Sixteen is not used here

Designing a minibinder against a BrnT family toxin

The target is a bacterial toxin of the BrnT family.

Target sequence: MLSFAWDDRKAAANLAKHGVGFTEATEAFHDPYGVELIDDRFDYGEDRFIIIAMARNRCLTVAYAESNDAVRLISARPSTRTEQDAYFKAQG

Starting binder sequence: NLAPASPEAVAEVKKFLDEAEKRVEELVEEFKKGDYKEKIETYKELKAFIKEVKKKVKELSKKYPELARELADLMILLQDYEDMLADELQ

The two are predicted to dock like this:
């Protein structure tokens, strides 16, 4: 069972910037076809991850970290075309 | 375990984070308004800005290890925008 955590101000900013609420973003983690990747775009000093998965009717890309058996949401946005292609290619 | 951040460290990092987010959002809005050639130039400017932010994040994270998580979270925002805008130019 996954527990989720986030900063409420960051969640509000993410909704304003990307049109994605963090409550919606948690649904991505229940997609059995989600593509999970290590986020290596920067040396963050801790392990950071991305999941590309369906939430409701759209493909989202969610950046997160794990701590104390909780998933800490950092950002959520609609997936790029490249990311959507990766999601559908992994299915098939 | 890290020591709690001082008020001075919090203020310095917060100012940096606020300024970086504001500048990125200005560049994103400029990108949206531009034609294709202008979008390419704005994207180049965004990449250069992100490179400078990466240097400052590394500097501040060493100076204030207790705030490194907040600084690292900024990098995800910036790199998300970099990826989104690159996708639009393809």
């Amino acid at each position: 069972m996954l527990s989720f955590a986030w900063d409420d101000r960051k969640a509000a900013a993410n909704l304003a910037k990307h049109g994605v609420g963090f409550t919606e973003a948690t649904e991505a983690f229940h997609d059995p076809y989600g593509v999970e990747l290590i986020d290596d775009r920067f040396d963050y000093g801790e392990d950071r991850f991305i999941i590309i998965a369906m939430a409701r009717n759209r493909c989202l890309t969610v950046a997160y970290a794990e701590s104390n058996d909780a998933v800490r949401l950092i950002s959520a946005r609609p997936s790029t075309r490249t990311e959507q292609d990766a999601y559908f290619k992994a299915q098939g | 375990n890290l020591a709690p951040a001082s008020p001075e460290a919090v203020a310095e990092v917060k100012k940096f984070l606020d300024e970086a987010e504001k500048r990125v959002e200005e560049l994103v809005e400029e990108f949206k308004k531009g034609d294709y050639k202008e979008k390419i130039e704005t994207y180049k400017e965004l990449k250069a800005f992100i490179k400078e932010v990466k240097k400052k994040v590394k500097e501040l994270s060493k100076k204030y290890p207790e705030l490194a998580r907040e600084l690292a979270d900024l990098m995800i925002l910036l790199q998300d925008y970099e990826d989104m805008l690159a996708d639009e130019l393809q």

However plausible they look, all the structures and binding effects here are predictions, not measurements.

The first trial makes the substitution Tyr81Asp in the binder's third helix, where the tyrosine rests against the target's Lys17 and His18. The change is predicted to improve binding greatly, and it gives a new running best. Asp81 forms a salt bridge with Lys17, while the binder's Gln79 loses hydrogen bonds to target Arg41 and Tyr44. Pairing the lysine with an opposite charge probably outweighs those losses.

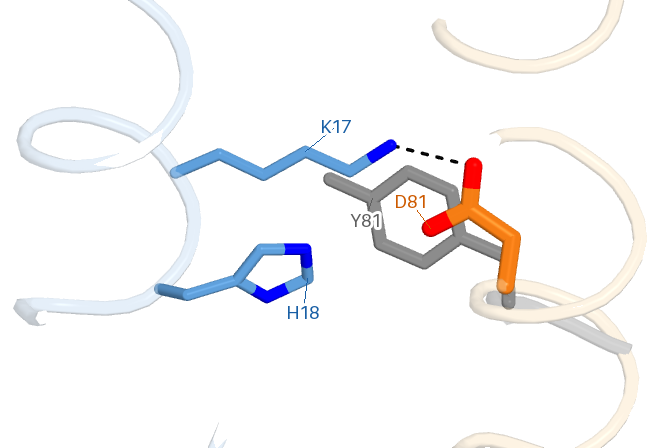
Tyr81Asp beside target Lys17 and His18, with the old side chain in gray, the new one in orange and target residues in blue. The close-ups each come from a single predicted structure, whose polar contacts are dashed; some don't hold up in repeat predictions, and the text doesn't count them.

Next door, Asp80Glu lengthens an acid that forms salt bridges with target Arg41 and Arg77 and a hydrogen bond with Ser75. The result is expected to be a much weaker binder, so Asp80 stays. Glutamate hydrogen bonds to target His18 and Ser75 but makes neither salt bridge. Its extra methylene seems to carry the charge out of position between the arginines.

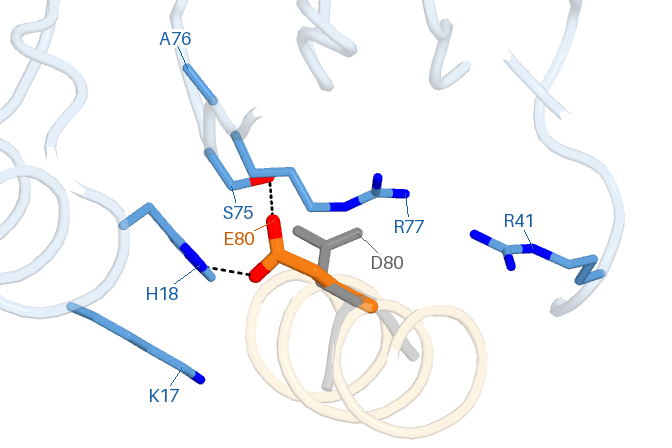
Asp80Glu among target His18, Arg41, Ser75 and Arg77.

The third trial pairs Ile76Leu with Asp83Pro on the same helix. Ile76 nestles against target Tyr44, Arg48, Ala63 and Ile74, while Asp83 pairs with target Arg41 and lies near the target's Glu83. Together they are predicted to impair binding severely, and both are dropped. Leucine keeps the same neighbors, but proline only grazes the target, and Arg41 loses its salt bridges to binder positions 80 and 83. A proline that removes a charge and strains the helix is the likelier culprit, though the trial cannot separate the two.

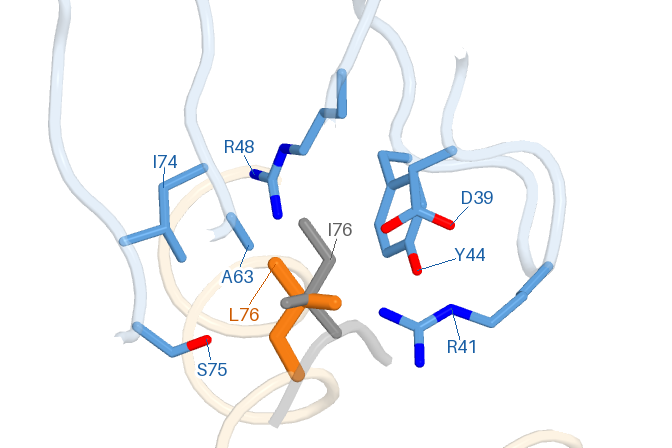
Ile76Leu with target Tyr44, Arg48, Ala63 and Ile74.

Gln79Trp puts a large ring where the third helix leans on target Arg41. It is predicted to be tolerated, with no clear gain, and the running best stands. Tryptophan touches both Arg41 and the adjacent Phe42. Binder Asp83 gains a salt bridge to target Arg77 as Asp80 loses its bridge to Arg41, so the changes may simply cancel.

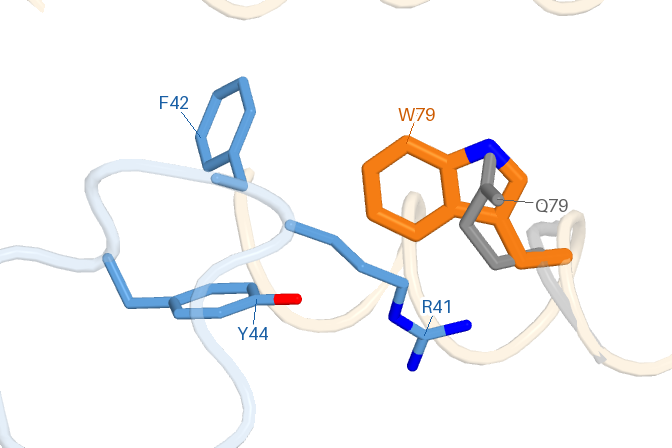
Gln79Trp near target Arg41, Phe42 and Tyr44.

On the second helix, Lys54Leu replaces a lysine lying against target Phe42. This design is a poorer predicted binder and is set aside. Leucine still meets Phe42, so the local contact does not explain the result. The loss of the salt bridge between binder Asp80 and target Arg41 may contribute.

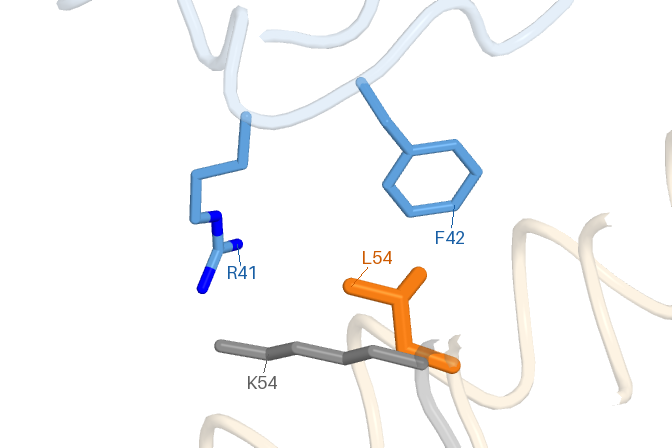
Lys54Leu beside target Arg41 and Phe42.

The sixth trial combines Leu77Ala and Asp80Thr. Leu77 only brushes target Lys17, Ile74 and Ser75, whereas Asp80 engages Arg41, Ser75 and Arg77. The pair is expected to reduce affinity and is not kept. Alanine makes little contact, and threonine touches target Ile50 and forms a backbone hydrogen bond with Arg77. The missing salt bridges are a plausible cause, although trimming the leucine could also matter.

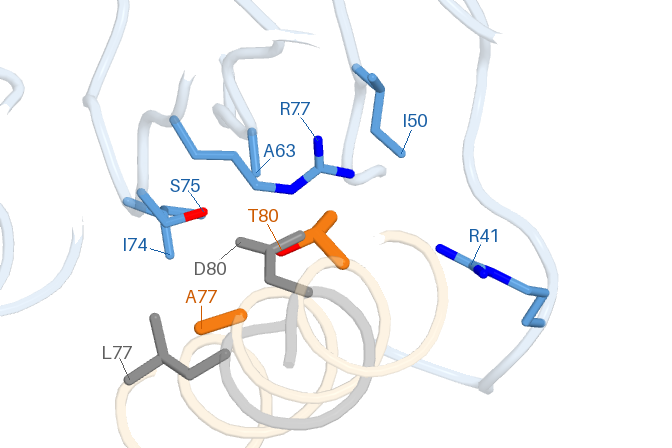
Leu77Ala and Asp80Thr with target Arg41, Ile50, Ile74, Ser75 and Arg77.

Gln79Tyr and Asp80Asn come next, changing the glutamine beside target Arg41 and the acid that links Arg41 and Arg77. The combination is predicted to be damaging, which leaves the running best as it is. Tyrosine hydrogen bonds to the Arg41 backbone, and asparagine to target Ser75 and Arg77. Asparagine has nearly the shape of aspartate without the charge, which suggests that hydrogen bonds cannot replace the salt bridges, though the tyrosine's share is unknown.

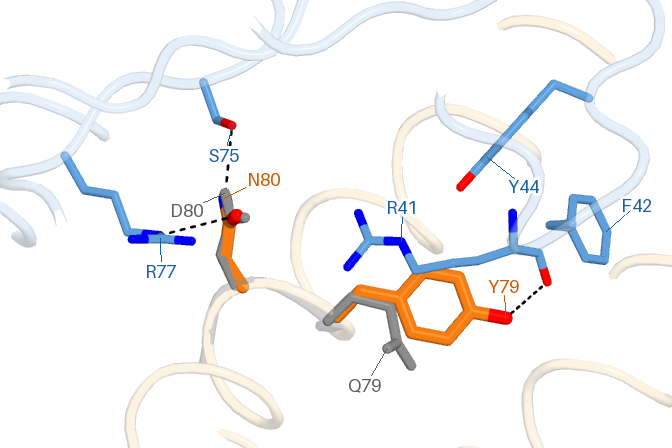
Gln79Tyr and Asp80Asn with target Arg41, Tyr44, Ser75 and Arg77.

Earlier in the third helix, Ala72Asn replaces a small side chain touching target Tyr44. The substitution is predicted to be advantageous and joins Asp81 in the running best. Asparagine keeps that contact and adds hydrogen bonds to the Tyr44 backbone and to target Glu46. Its amide probably helps by engaging polar groups on this loop that a methyl cannot bond with.

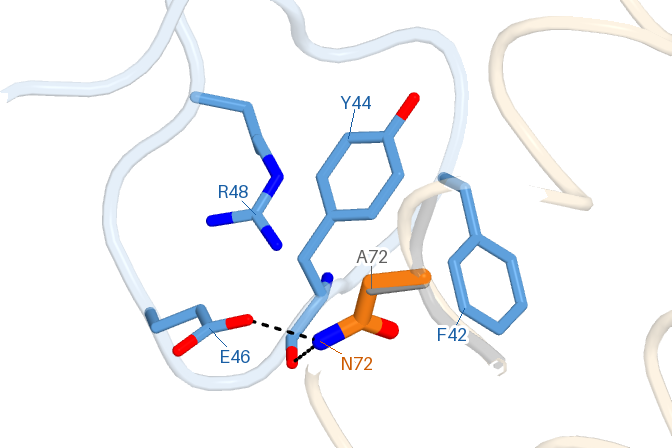
Ala72Asn near target Phe42, Tyr44, Glu46 and Arg48.

The ninth trial, Asp81Ser, exchanges the acid paired with target Lys17 for a small neutral residue. A much poorer predicted binder results, and Asp81 is retained. Serine still reaches the lysine, but through a hydrogen bond only. With both tyrosine and serine falling well short of aspartate, negative charge appears to be what counts here.

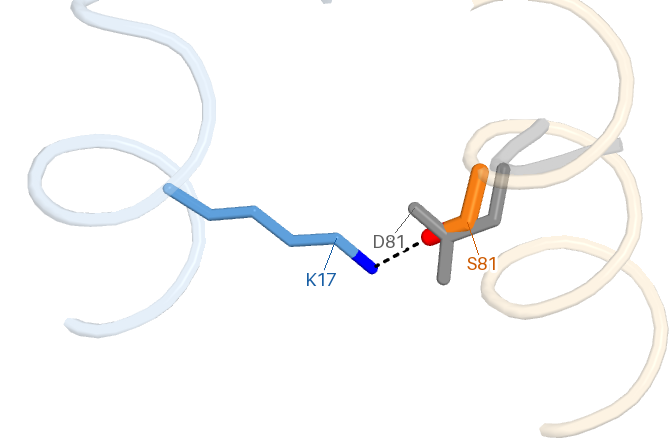
Asp81Ser beside target Lys17.

Asp80Glu is then tried with Asn72 in place, again altering the partner of target Arg41, Ser75 and Arg77. It is expected to reduce affinity sharply and is discarded. Glutamate holds on to Ser75 but loses both arginines. Seeing this in a second background supports the inference that side-chain length matters even when the charge is unchanged.

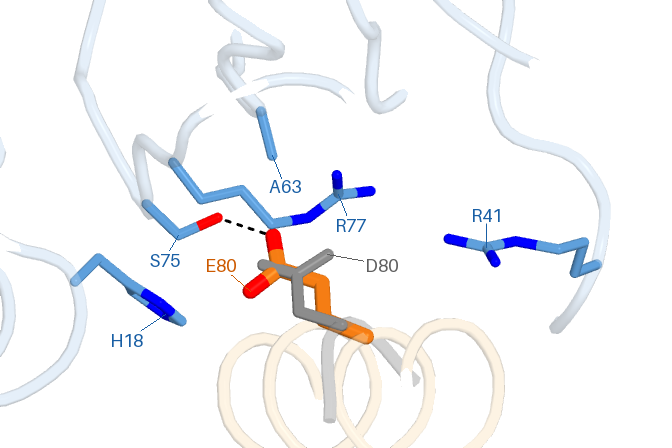
Asp80Glu with target His18, Arg41, Ala63, Ser75 and Arg77.

The eleventh trial makes Asn72Tyr and Ile76Glu. Asn72 hydrogen bonds to target Tyr44 and Glu46, and Ile76 sits among target Tyr44, Arg48, Ala63 and Ile74. This pair is predicted to be highly damaging, so neither is carried forward. Tyrosine spreads over target Phe42, Tyr44 and Gly45 but gives up the asparagine's hydrogen bonds. Glutamate gains salt bridges to target Arg41 and Arg48, yet lies close to the target's acidic Asp39. Repulsion, partial burial of a charge and the lost hydrogen bonds could each contribute.

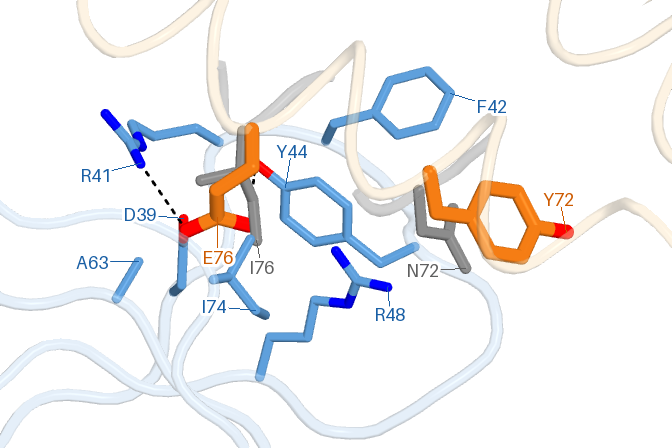
Asn72Tyr and Ile76Glu among target Asp39, Arg41, Phe42, Tyr44 and Arg48.

Ala68Lys and Gln79Leu follow, both on the third helix. Ala68 scarcely reaches target Glu46, while Gln79 rests on target Arg41 and, in the current model, hydrogen bonds to Tyr44. The new design is expected to be a stronger binder and becomes the running best. Lys68 lies against Glu46, without a salt bridge, and Leu79 against Arg41. A positive charge near the glutamate may help, as may a nonpolar group along the arginine, but neither substitution can be credited alone.

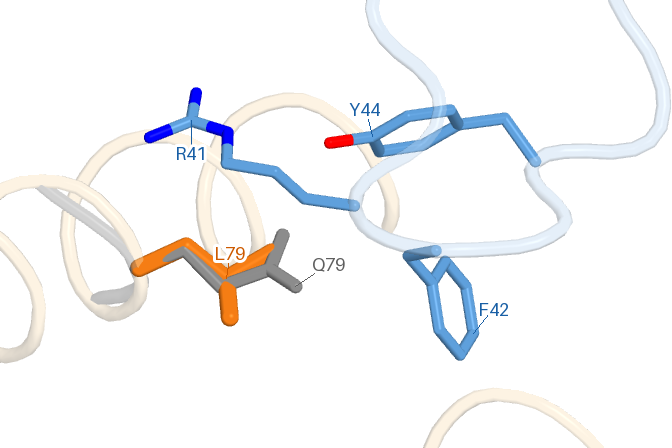
Gln79Leu beside target Arg41, Phe42 and Tyr44.

Farther along the helix, Met84Ile changes a residue touching target His18 and Arg77. Predicted binding is essentially unchanged, and methionine stays. Isoleucine keeps the Arg77 contact and loses His18, suggesting that reaching the histidine from here adds little.

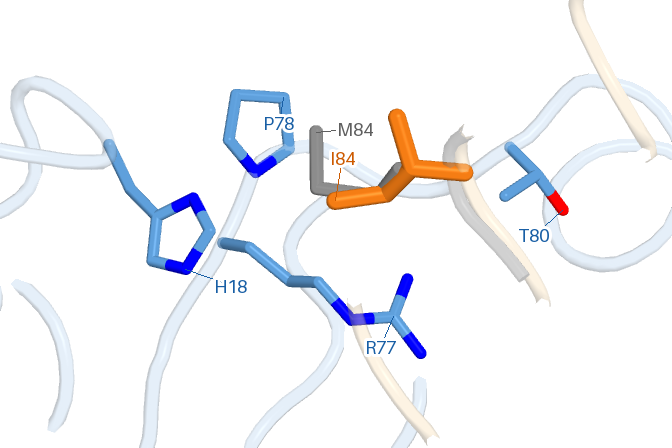
Met84Ile with target His18, Arg77, Pro78 and Thr80.

The fourteenth trial couples Glu41Ala in the binder's second helix with Leu85Phe in its third, where neither original residue has a lasting contact with the target. The pair is predicted to be neutral and is not adopted. The new side chains also stay off the interface, which probably explains the result, despite small shifts in contacts elsewhere.

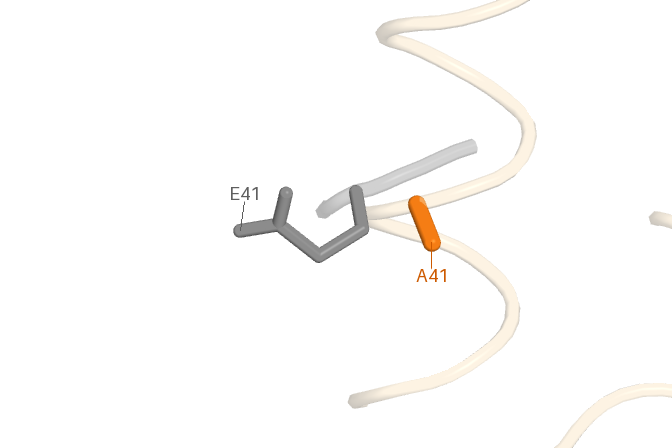
Glu41Ala on the binder, with no target residue close enough to draw.

Ala9Gly and Arg69Ser are tested together. Ala9, in the first helix, is off the interface, while Arg69, in the third, lies against the like-charged target Arg72. Affinity is expected to stay about the same, so the running best holds. Gly9 makes no stable contact, and Ser69 hydrogen bonds to target Arg48 and Arg72. Any relief from repulsion may be offset as binder Asp73 loses its salt bridge to target Lys10 and binder Lys68 leaves target Glu46.

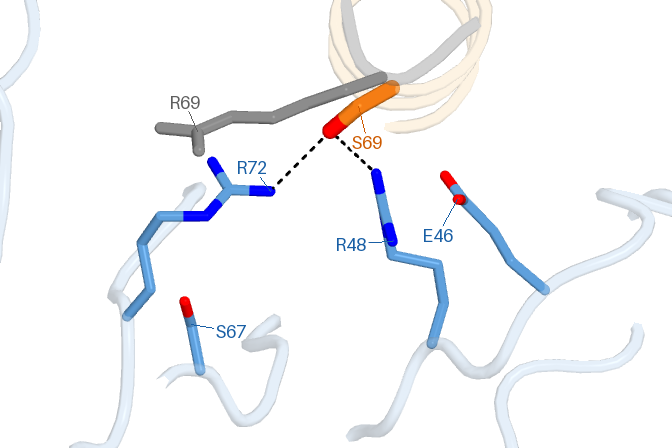
Arg69Ser near target Glu46, Arg48, Ser67 and Arg72.

Ala3Pro alters a loop residue near the binder's N-terminus that does not engage the target. It is predicted to be tolerated without benefit and is left out. Proline likewise finds no partner, and its rigid ring is presumably easier to accommodate in a loop than in the binding helix.

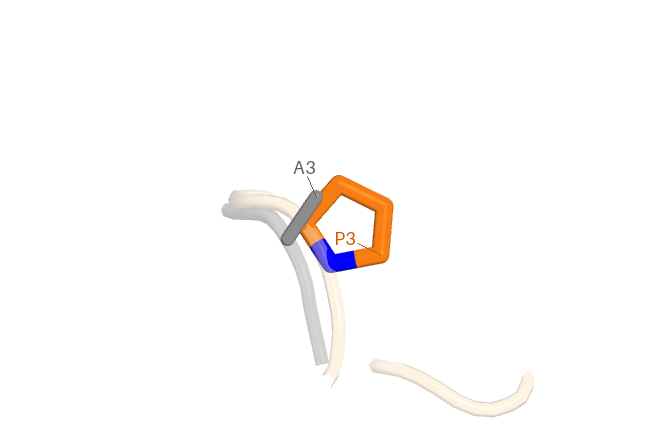
Ala3Pro on the binder, with no target residue near enough to show.

The best design overall carries Ala68Lys, Ala72Asn, Gln79Leu and Tyr81Asp. It is expected to be a much stronger binder than the starting design, and its interface is modelled with confidence.

Final binder sequence: NLAPASPEAVAEVKKFLDEAEKRVEELVEEFKKGDYKEKIETYKELKAFIKEVKKKVKELSKKYPELKRELNDLMILLLDDEDMLADELQ

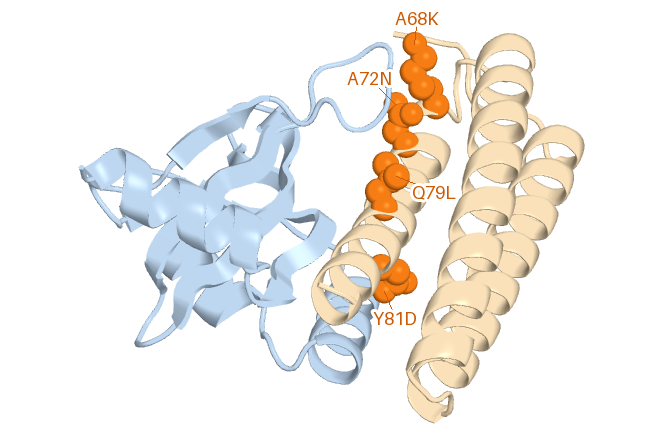
The final complex, with the target in pale blue, the binder in pale orange and the substituted side chains as orange spheres.

For this target, the predictions favor a helix that presents well-placed acids to a positively charged surface. The clearest cases are binder Asp81, facing target Lys17, and binder Asp80, whose short side chain links target Arg41, Ser75 and Arg77. Binder Asp73, never varied, pairs with target Lys10, Arg48 and Arg72, and binder Asp83 adds a salt bridge to Arg41.

Around those charges, the models favor an amide at binder position 72 for the target's Tyr44 and Glu46, and they retain a nonpolar Ile76 against target Tyr44, Arg48 and Ile74. The binder's Lys68 and Leu79 are favored as a pair, while its Lys54, Val57, Lys58 and Met75 surround target Phe42.

The predictions argue against lengthening the binder's Asp80, neutralizing Asp81 or swapping Lys54 for leucine. Less certainly, because the substitutions come in pairs, they discourage a neutral residue at 80, proline at 83, and an acid at 76 alongside tyrosine at 72. Substitutions away from the interface bring no predicted gain, and new contacts look most useful when the existing salt bridges stay intact.